# Nanobody replacements against toxin CcdB

The target is toxin CcdB from Burkholderiales: MARFDLYLNPNEDSRNSTPYVVDVQSDHVGSLPTRVVIPLRRSNLLGYTGAPSDLLPSFVIDGEDCFLDTPAMAAVPAGVLGKRIGSLGEFRGLIADARDRLFGGY

The starting nanobody, numbered sequentially like the target, is: QVQLQESGGGSVQAGGSLRLSCVASGSTLIPASYDWYRQAPGKQRELVAGIDSDLNTVYGDFVKGRFTISRDNAKNTVYLQMDSLKPEDTAVYYCAALYANPQRRVRNYWGHGTQVTVSS

Folding the sequences together gives this model.
């Protein structure tokens, strides 16, 4: 597994609202038993809140409108990330900027 | 429209080797990543190997160093070198490619599969 790999959400109970997760953990610490991921949620969940697009960047993945829910990042056991779809490494700058926005980077 | 065509499958004796190829066509973009999957009868499709545009690779646990994924962007082709084949490797092997554009549209496409049969 590598940073920016895209996975089907391993939690089947939330997969309808949250179809994917993306690995955002540095490859320098790739031997840890956990990975930090950010969920990709369906965009209809943004209903009443217009959060900044640089914090919650949008993607269209296989026709599904999603947003990166950066504040909901979490560690998961590395072994649960089994259904890789591909890599979002081409968006590393966009994803890194969202993380920096969350933590007060300028 | 993007199309993926696998080739190189066939029958081989246990301990033998095969090289699968998958040619992508129908886009001016180079895929962000390629994956190989396999599916044996009655089993779920499982990841064999993946490779991204920086040539980072991932492998399924069952591969155990026997397979090598590579890509040639000039030929729009991904390869799977399969060595030390076992009867348990008998499956249909599928190529998949993920395309991404600057507007953050991401699409995953699948090939039709190629049969690999390993005899004991």
């Amino acid at each position: 597994m590598a940073r920016f790999d895209l996975y089907l959400n391993p939690n089947e109970d939330s997969r309808n609202s949250t179809p994917y997760v993306v690995d955002v953990q540095s490859d320098h610490v790739g031997s840890l038993p956990t990975r930090v991921v950010i969920p990709l949620r369906r965009s209809n969940l943004l209903g009443y809140t217009g959060a900044p697009s640089d914090l919650l960047p949008s993607f269209v993945i296989d026709g599904e409108d999603c947003f990166l829910d950066t504040p909901a990042m979490a560690a998961v056991p590395a072994g649960v990330l089994g259904k890789r779809i591909g890599s979002l490494g081409e968006f590393r700058g966009l994803i890194a900027d969202a993380r920096d926005r969350l933590f007060g980077g300028y | 429209q993007v199309q993926l065509q696998e080739s190189g499958g066939g029958s081989v004796q246990a301990g033998g080797s095969l090289r699968l190829s998958c040619v992508a066509s129908g886009s001016t973009l180079i895929p962000a990543s390629y994956d190989w999957y396999r599916q044996a009868p009655g089993k779920q499709r499982e990841l064999v190997a993946g490779i991204d545009s920086d040539l980072n690779t991932v492998y399924g646990d069952f591969v155990k160093g026997r397979f090598t994924i590579s890509r040639d962007n000039a030929k729009n082709t991904v390869y799977l070198q399969m060595d030390s084949l076992k009867p348990e490797d008998t499956a249909v092997y599928y190529c998949a490619a993920l395309y991404a554009n600057p507007q953050r549209r991401v699409r995953n496409y699948w090939g039709h599969g190629t049969q690999v049969t390993v005899s004991s």

Every structure and effect described here comes from a model's prediction of the interface, not from measurement.

## Step 1: S to N at position 33

What does an amide do here in the binder's CDR1? Predicted binding is reduced relative to the starting design, which remains the reference. S33 lies against target G86 and S87 and hydrogen-bonds to the S87 backbone. The longer N33 trades these contacts for a hydrogen bond to target R84, apparently a poor exchange, even though binder S53 gains a bond to target E90.

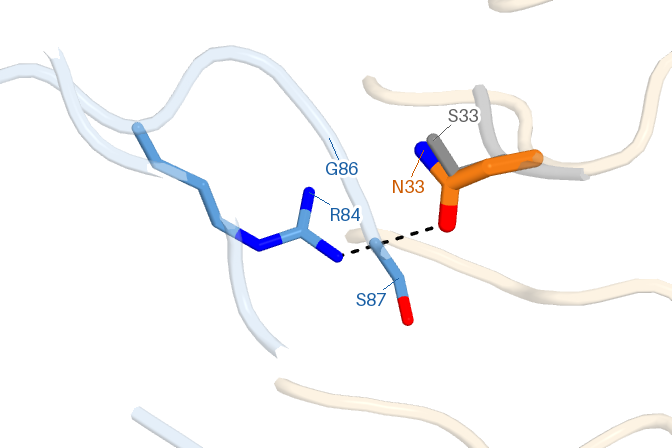
S to N at binder position 33 near target R84, G86 and S87, with the old side chain gray, the new one orange and target residues blue. In every panel, a dashed line is a polar contact in that particular model; the text goes by what most predictions agree on, which may be fewer bonds.

## Step 2: G to N at position 50, R to I at position 105

How do these CDR2 and CDR3 replacements fare together? The variant is expected to be a much weaker binder and is dropped. In the reference, G50 grazes target R84 and R105 rests on target V60. The model cannot place the variant reliably, and either replacement could be responsible.

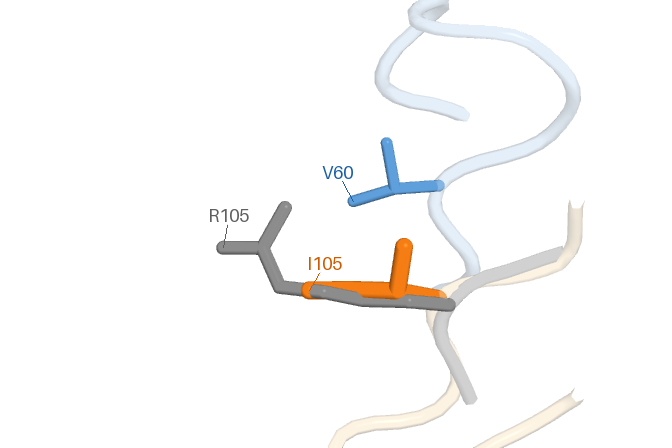
R to I at binder position 105, beside target V60.

## Step 3: D to G at position 52, L to V at position 98

What follows from shortening side chains in CDR2 and CDR3? The pair is computed to be strongly unfavorable and is not kept. Binder D52 hardly reaches target S87, while L98 sits against target G86. Valine may be too short for that contact, but the variant's position is too uncertain to tell.

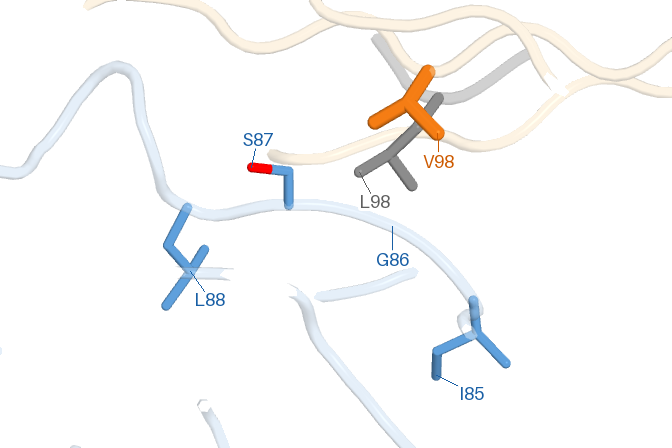
L to V at binder position 98, near target I85, G86, S87 and L88.

## Step 4: I to M at position 30, Y to W at position 34

How do these CDR1 replacements affect the design? It becomes a poorer predicted binder, so the reference stands. Binder I30 and Y34 only brush target E90 and R84, respectively. Such faint contacts do not explain the loss, and no dependable complex emerges.

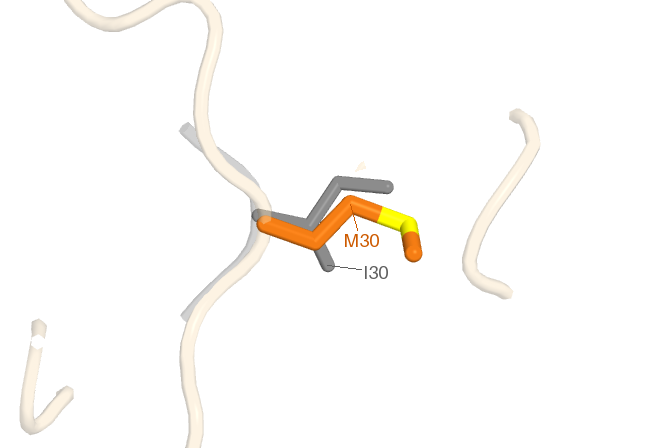
I to M at binder position 30, with no target residue close enough to draw.

## Step 5: S to P at position 33, R to Y at position 105

What do rings in CDR1 and CDR3 bring? They are predicted to impair binding severely and are discarded. Proline lacks the hydroxyl that S33 can offer the target's S87 backbone, and tyrosine brings bulk beside target V60. Without a trustworthy structure, neither can be singled out.

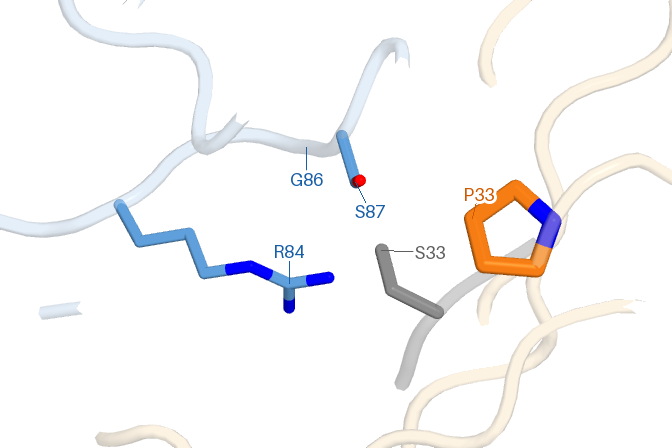
S to P at binder position 33, near target R84, G86 and S87.

## Step 6: G to N at position 50

What does this CDR2 replacement do alone? Predicted binding is greatly reduced, leaving the reference in place. G50 scarcely meets target R84, and the N50 variant has no well-defined binding position. The contacts offer no cause, but this replacement could account for the loss in step 2.

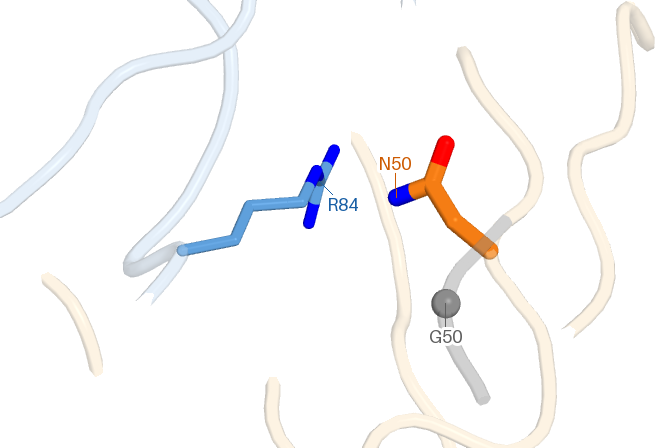
G to N at binder position 50, beside target R84.

## Step 7: S to N at position 33, D to Q at position 54, R to I at position 105

How does one replacement in each CDR play out? Predicted binding is improved, and this design becomes the reference. N33 touches target G86 but lacks serine's bond to S87. Q54 gives up a salt bridge with target R92, and binder S53 gains a hydrogen bond to target E90. I105 keeps the contact with target V60, a nonpolar neighbor that plausibly suits it better than arginine. Since N33 alone was unfavorable, its companions or the combination probably supply the gain.

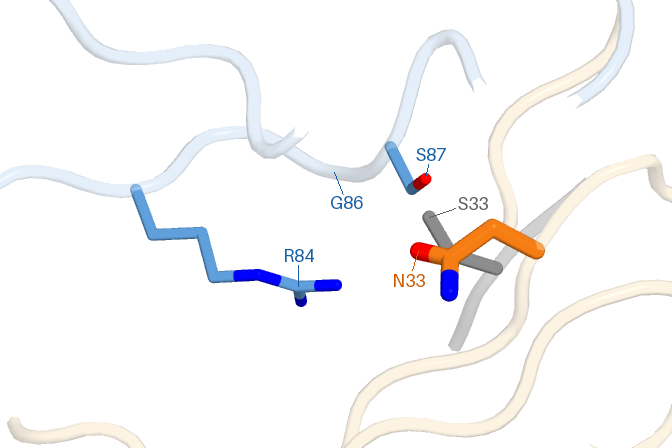
S to N at binder position 33, near target R84, G86 and S87.

## Step 8: S to D at position 53, L to M at position 98, V to I at position 106

What comes of an acid in CDR2 and two nonpolar replacements in CDR3? The result is expected to be a weaker binder and is set aside. D53 replaces the hydrogen bond to target E90 with a nearby like charge, suggesting repulsion. M98 touches target G86 and S87, where L98 touched I85. I106 keeps valine's backbone bonds to target V60 and D62 but loses contact with L88. Each could contribute.

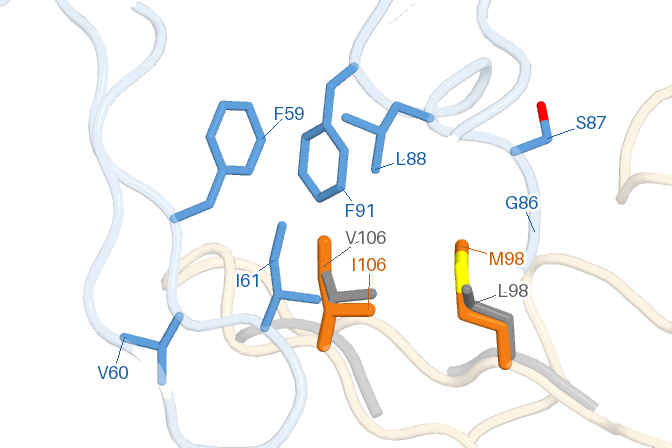
V to I at binder position 106 and L to M at position 98, near target V60, I61, G86, S87, L88 and F91.

## Step 9: N to S at position 33, N to D at position 101

What happens when serine returns to CDR1 and CDR3 gains an acid? Predicted binding is essentially unchanged, and the reference is retained. S33 recovers its bond to the target's S87 backbone, while D101, like N101, only skims target F91. Binder V106 loses contact with F91, so gains and losses may cancel.

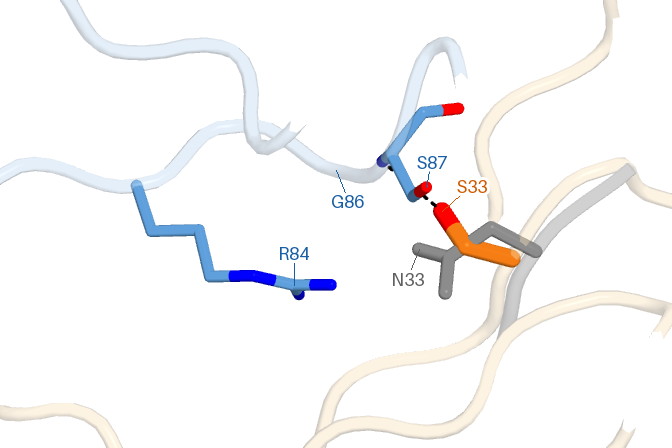
N to S at binder position 33, near target R84, G86 and S87.

## Step 10: G to N at position 50, I to V at position 105

How does this CDR2 and CDR3 pair fare? It gives a better predicted binder, which becomes the reference. N50 still only grazes target R84, and V105 stays against target V60. The gains lie elsewhere: binder N33 bonds to the target's S87 backbone, Y37 adds a hydrogen bond to target R84, and V58 meets target A2. Given step 6, the effect of N50 seems to depend on the surrounding sequence.

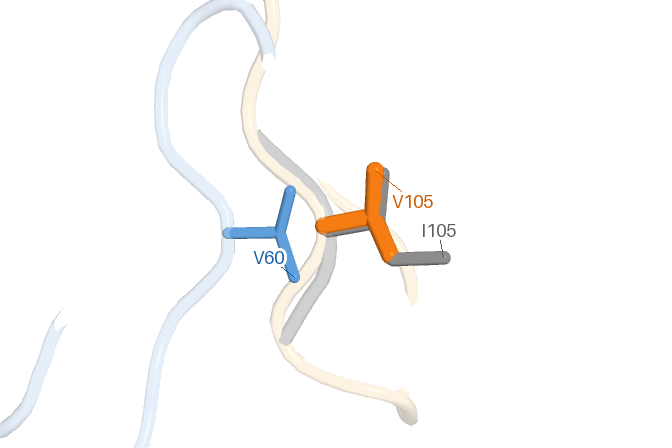
I to V at binder position 105, beside target V60.

## Step 11: N to H at position 33, L to Q at position 98, R to I at position 104

What results from replacing one CDR1 and two CDR3 residues? Predicted binding is sharply reduced, and none is kept. Binder R104 hydrogen-bonds to target S58, pairs backbones with V60, and lies along F59, F91 and L94. Isoleucine lacks its reach and polar tip. However, the binder's contacts with target S87 and G86, through N33 and L98, are also at stake, and the variant cannot be placed with confidence.

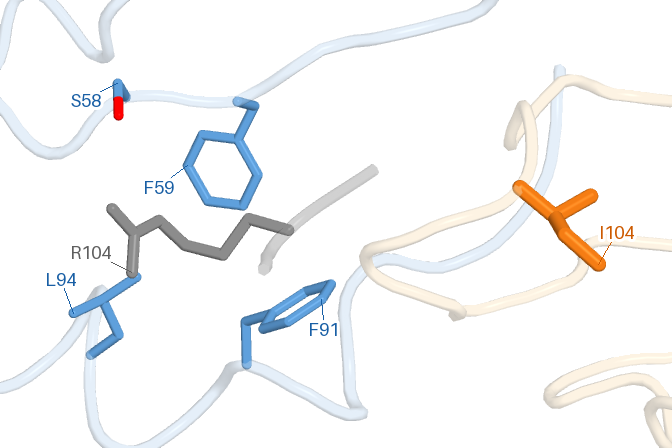
R to I at binder position 104, overlaid on the reference pose, with target S58, F59, F91 and L94.

## Step 12: L to V at position 98

What does this CDR3 replacement do by itself? It is computed to be highly unfavorable and is dropped. L98 rests on target G86, which has no side chain to extend toward it. The variant has no reliable placement, but valine's shorter, beta-branched shape probably fits here less well.

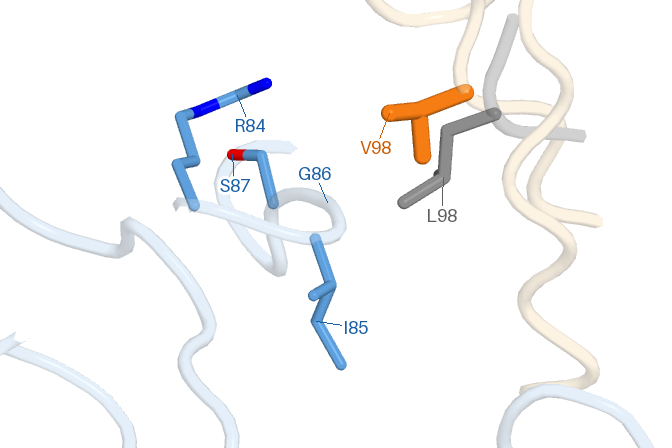
L to V at binder position 98, near target R84, I85, G86 and S87.

## Step 13: A to R at position 32

What does a positive charge do here in CDR1? The variant is a far poorer predicted binder and is discarded. Binder A32 sits against target E90. Arginine could in principle pair with that acid, yet no convincing complex forms, suggesting too little room.

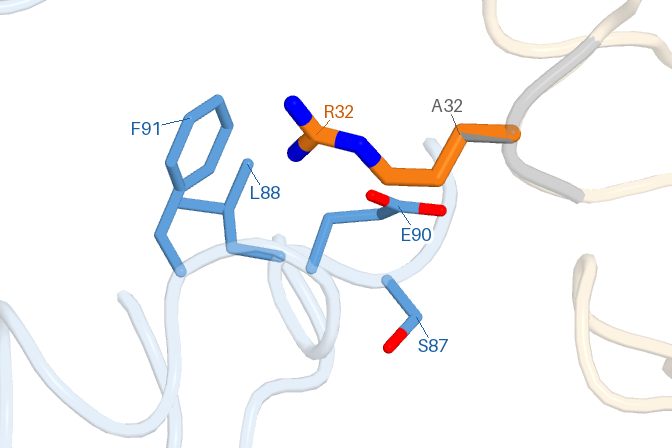
A to R at binder position 32, overlaid on the reference pose, with target S87, L88, E90 and F91.

## Step 14: N to T at position 108

How does a hydroxyl compare with an amide late in CDR3? It is predicted to improve binding, and this design becomes the reference. N108 bonds through its backbone to target D62 and also hydrogen-bonds to and touches target I85. T108 keeps the backbone bond and turns to D62, touching it and adding a hydrogen bond. Binder W110 now covers I85. A compact donor appears to suit the acid while leaving I85 a nonpolar partner.

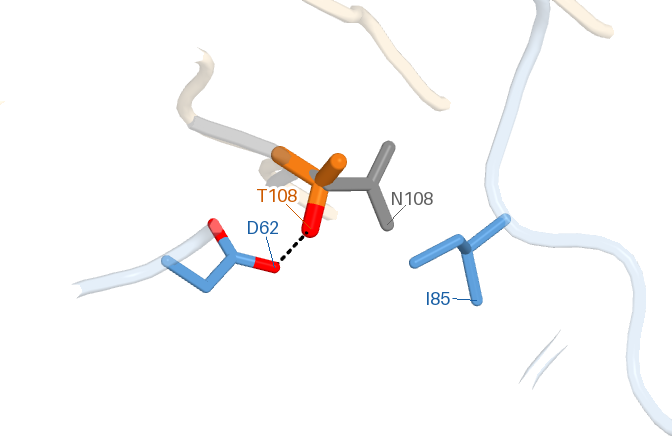
N to T at binder position 108, with target D62 and I85.

## Step 15: N to S at position 33, V to R at position 105, T to Q at position 108

What follows from a shorter CDR1 residue and two longer CDR3 residues? The design is expected to be a much weaker binder, so the reference holds. The replacements affect the binder's contacts with target S87, V60 and D62, respectively. Glutamine may overreach D62, but the uncertain structure leaves the cause open.

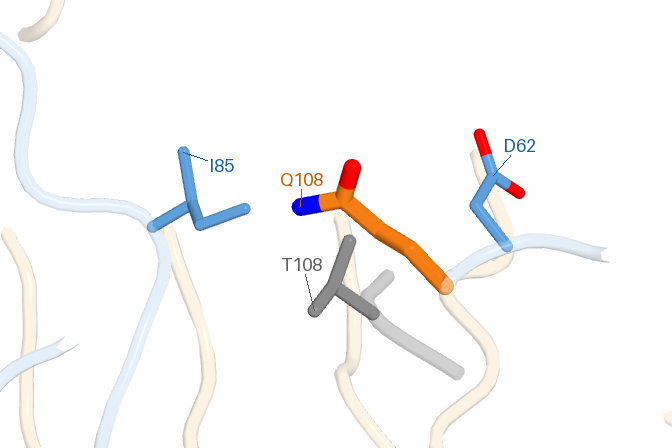
T to Q at binder position 108, with target D62 and I85.

## Step 16: V to I at position 106, T to R at position 108

What do these larger CDR3 side chains do? They are predicted to impair binding greatly and are not kept. I106 preserves its backbone bonds and adds contact with target F59. R108, despite its charge, loses the side-chain bond to target D62 and lies on I85, which binder W110 no longer touches. Binder L47 and V58 also lose their contacts with target R84 and A2, so the extra bulk may shift the interface.

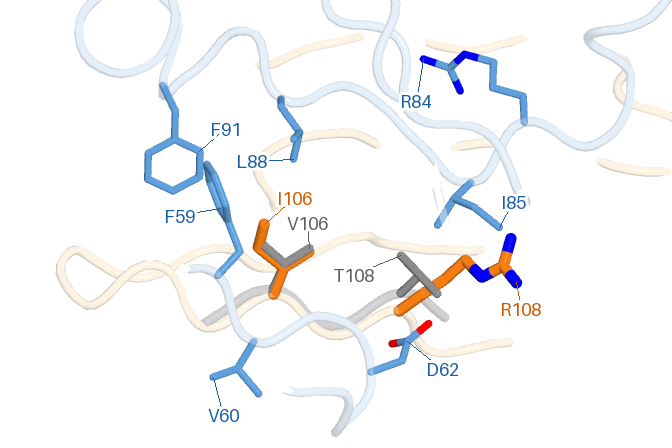
V to I at binder position 106 and T to R at position 108, near target F59, V60, D62, I85 and F91.

## Step 17: D to E at position 35, V to Y at position 106

How does enlarging a CDR1 acid and a nonpolar CDR3 residue work out? Predicted binding is heavily reduced, and the reference stays. Binder D35 forms a salt bridge with target R84, and V106 nestles against target I61 and F91. Glutamate could misalign the bridge, or tyrosine could crowd its neighbors; no dependable structure distinguishes these possibilities.

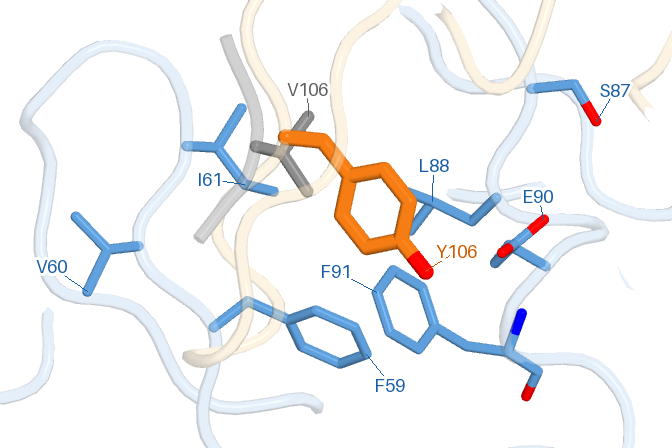
V to Y at binder position 106, overlaid on the reference pose, with target F59, V60, I61, L88 and F91.

## Step 18: L to T at position 98

What does a small polar residue do here in CDR3? The variant is a much poorer predicted binder and is dropped. Its placement is unresolved. Like valine, threonine is short and beta-branched, which supports the inference that leucine's shape matters against target G86.

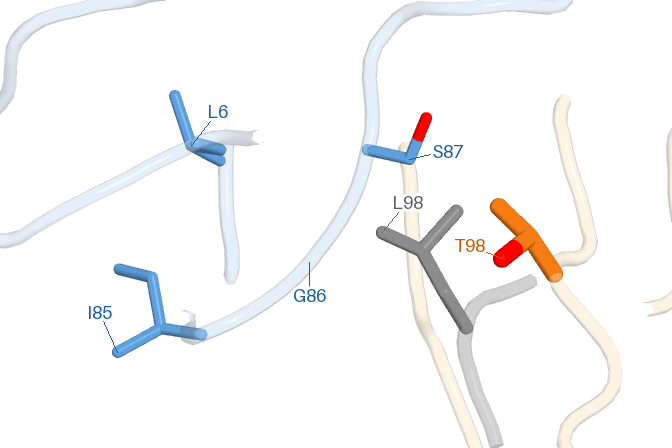
L to T at binder position 98, near target L6, I85, G86 and S87.

## Step 19: N to S at position 33, V to I at position 106, T to L at position 108

How does this CDR1 and CDR3 combination fare? It is computed to be strongly unfavorable, and the reference is retained. S33 makes no steady target contact, and I106 again adds target F59. L108 touches target D62 and I85 but cannot hydrogen-bond through its side chain, and binder W110 loses I85. The resemblance to step 16 suggests a shared cause at position 106, 108 or both.

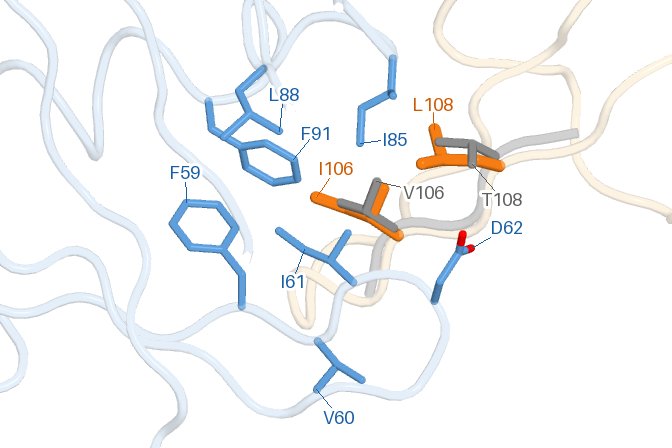
V to I at binder position 106 and T to L at position 108, near target F59, I61, D62, I85 and F91.

## What the predictions favor

The best design comes from step 14 and is expected to be a much stronger binder than the start. It carries N33, N50, Q54, V105 and T108: QVQLQESGGGSVQAGGSLRLSCVASGSTLIPANYDWYRQAPGKQRELVANIDSQLNTVYGDFVKGRFTISRDNAKNTVYLQMDSLKPEDTAVYYCAALYANPQRVVRTYWGHGTQVTVSS

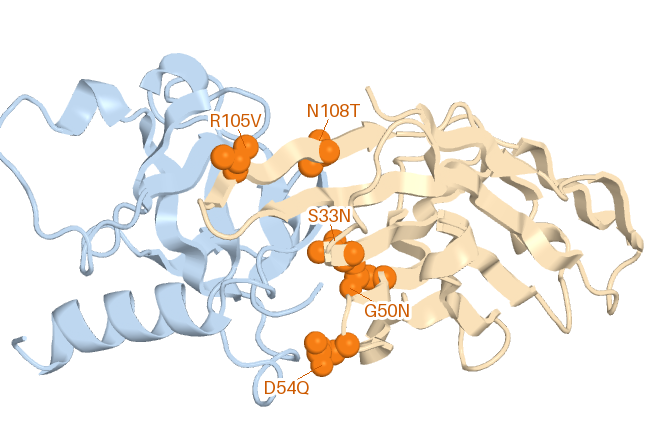
The whole final complex, with the target pale blue, the binder pale orange and side chains that differ from the start as orange spheres.

The predictions favor a CDR3 that pairs backbones with target V60 and D62. Binder R104 supplies a long side chain across target F59, F91 and L94, with a polar tip for S58. Compact nonpolar V105 meets target V60, and V106 meets I61 and F91. T108 offers target D62 a small hydrogen-bond donor, while W110 covers I85.

Along the neighboring stretch, the predictions favor acidic D35 and the Y37 hydroxyl for target R84, leucine at binder position 98 for G86, and a small polar residue at position 33 for the S87 backbone. Target E90 is best met by small A32 and neutral S53.

The clearest things to avoid are arginine at binder position 32 and valine or threonine at 98. An acid at 53, loss of R104, and larger residues at 106 or 108 also look unfavorable, though each was tried only alongside other replacements. N33 and N50 are each unfavorable alone in the starting design, so their value is uncertain outside these combinations.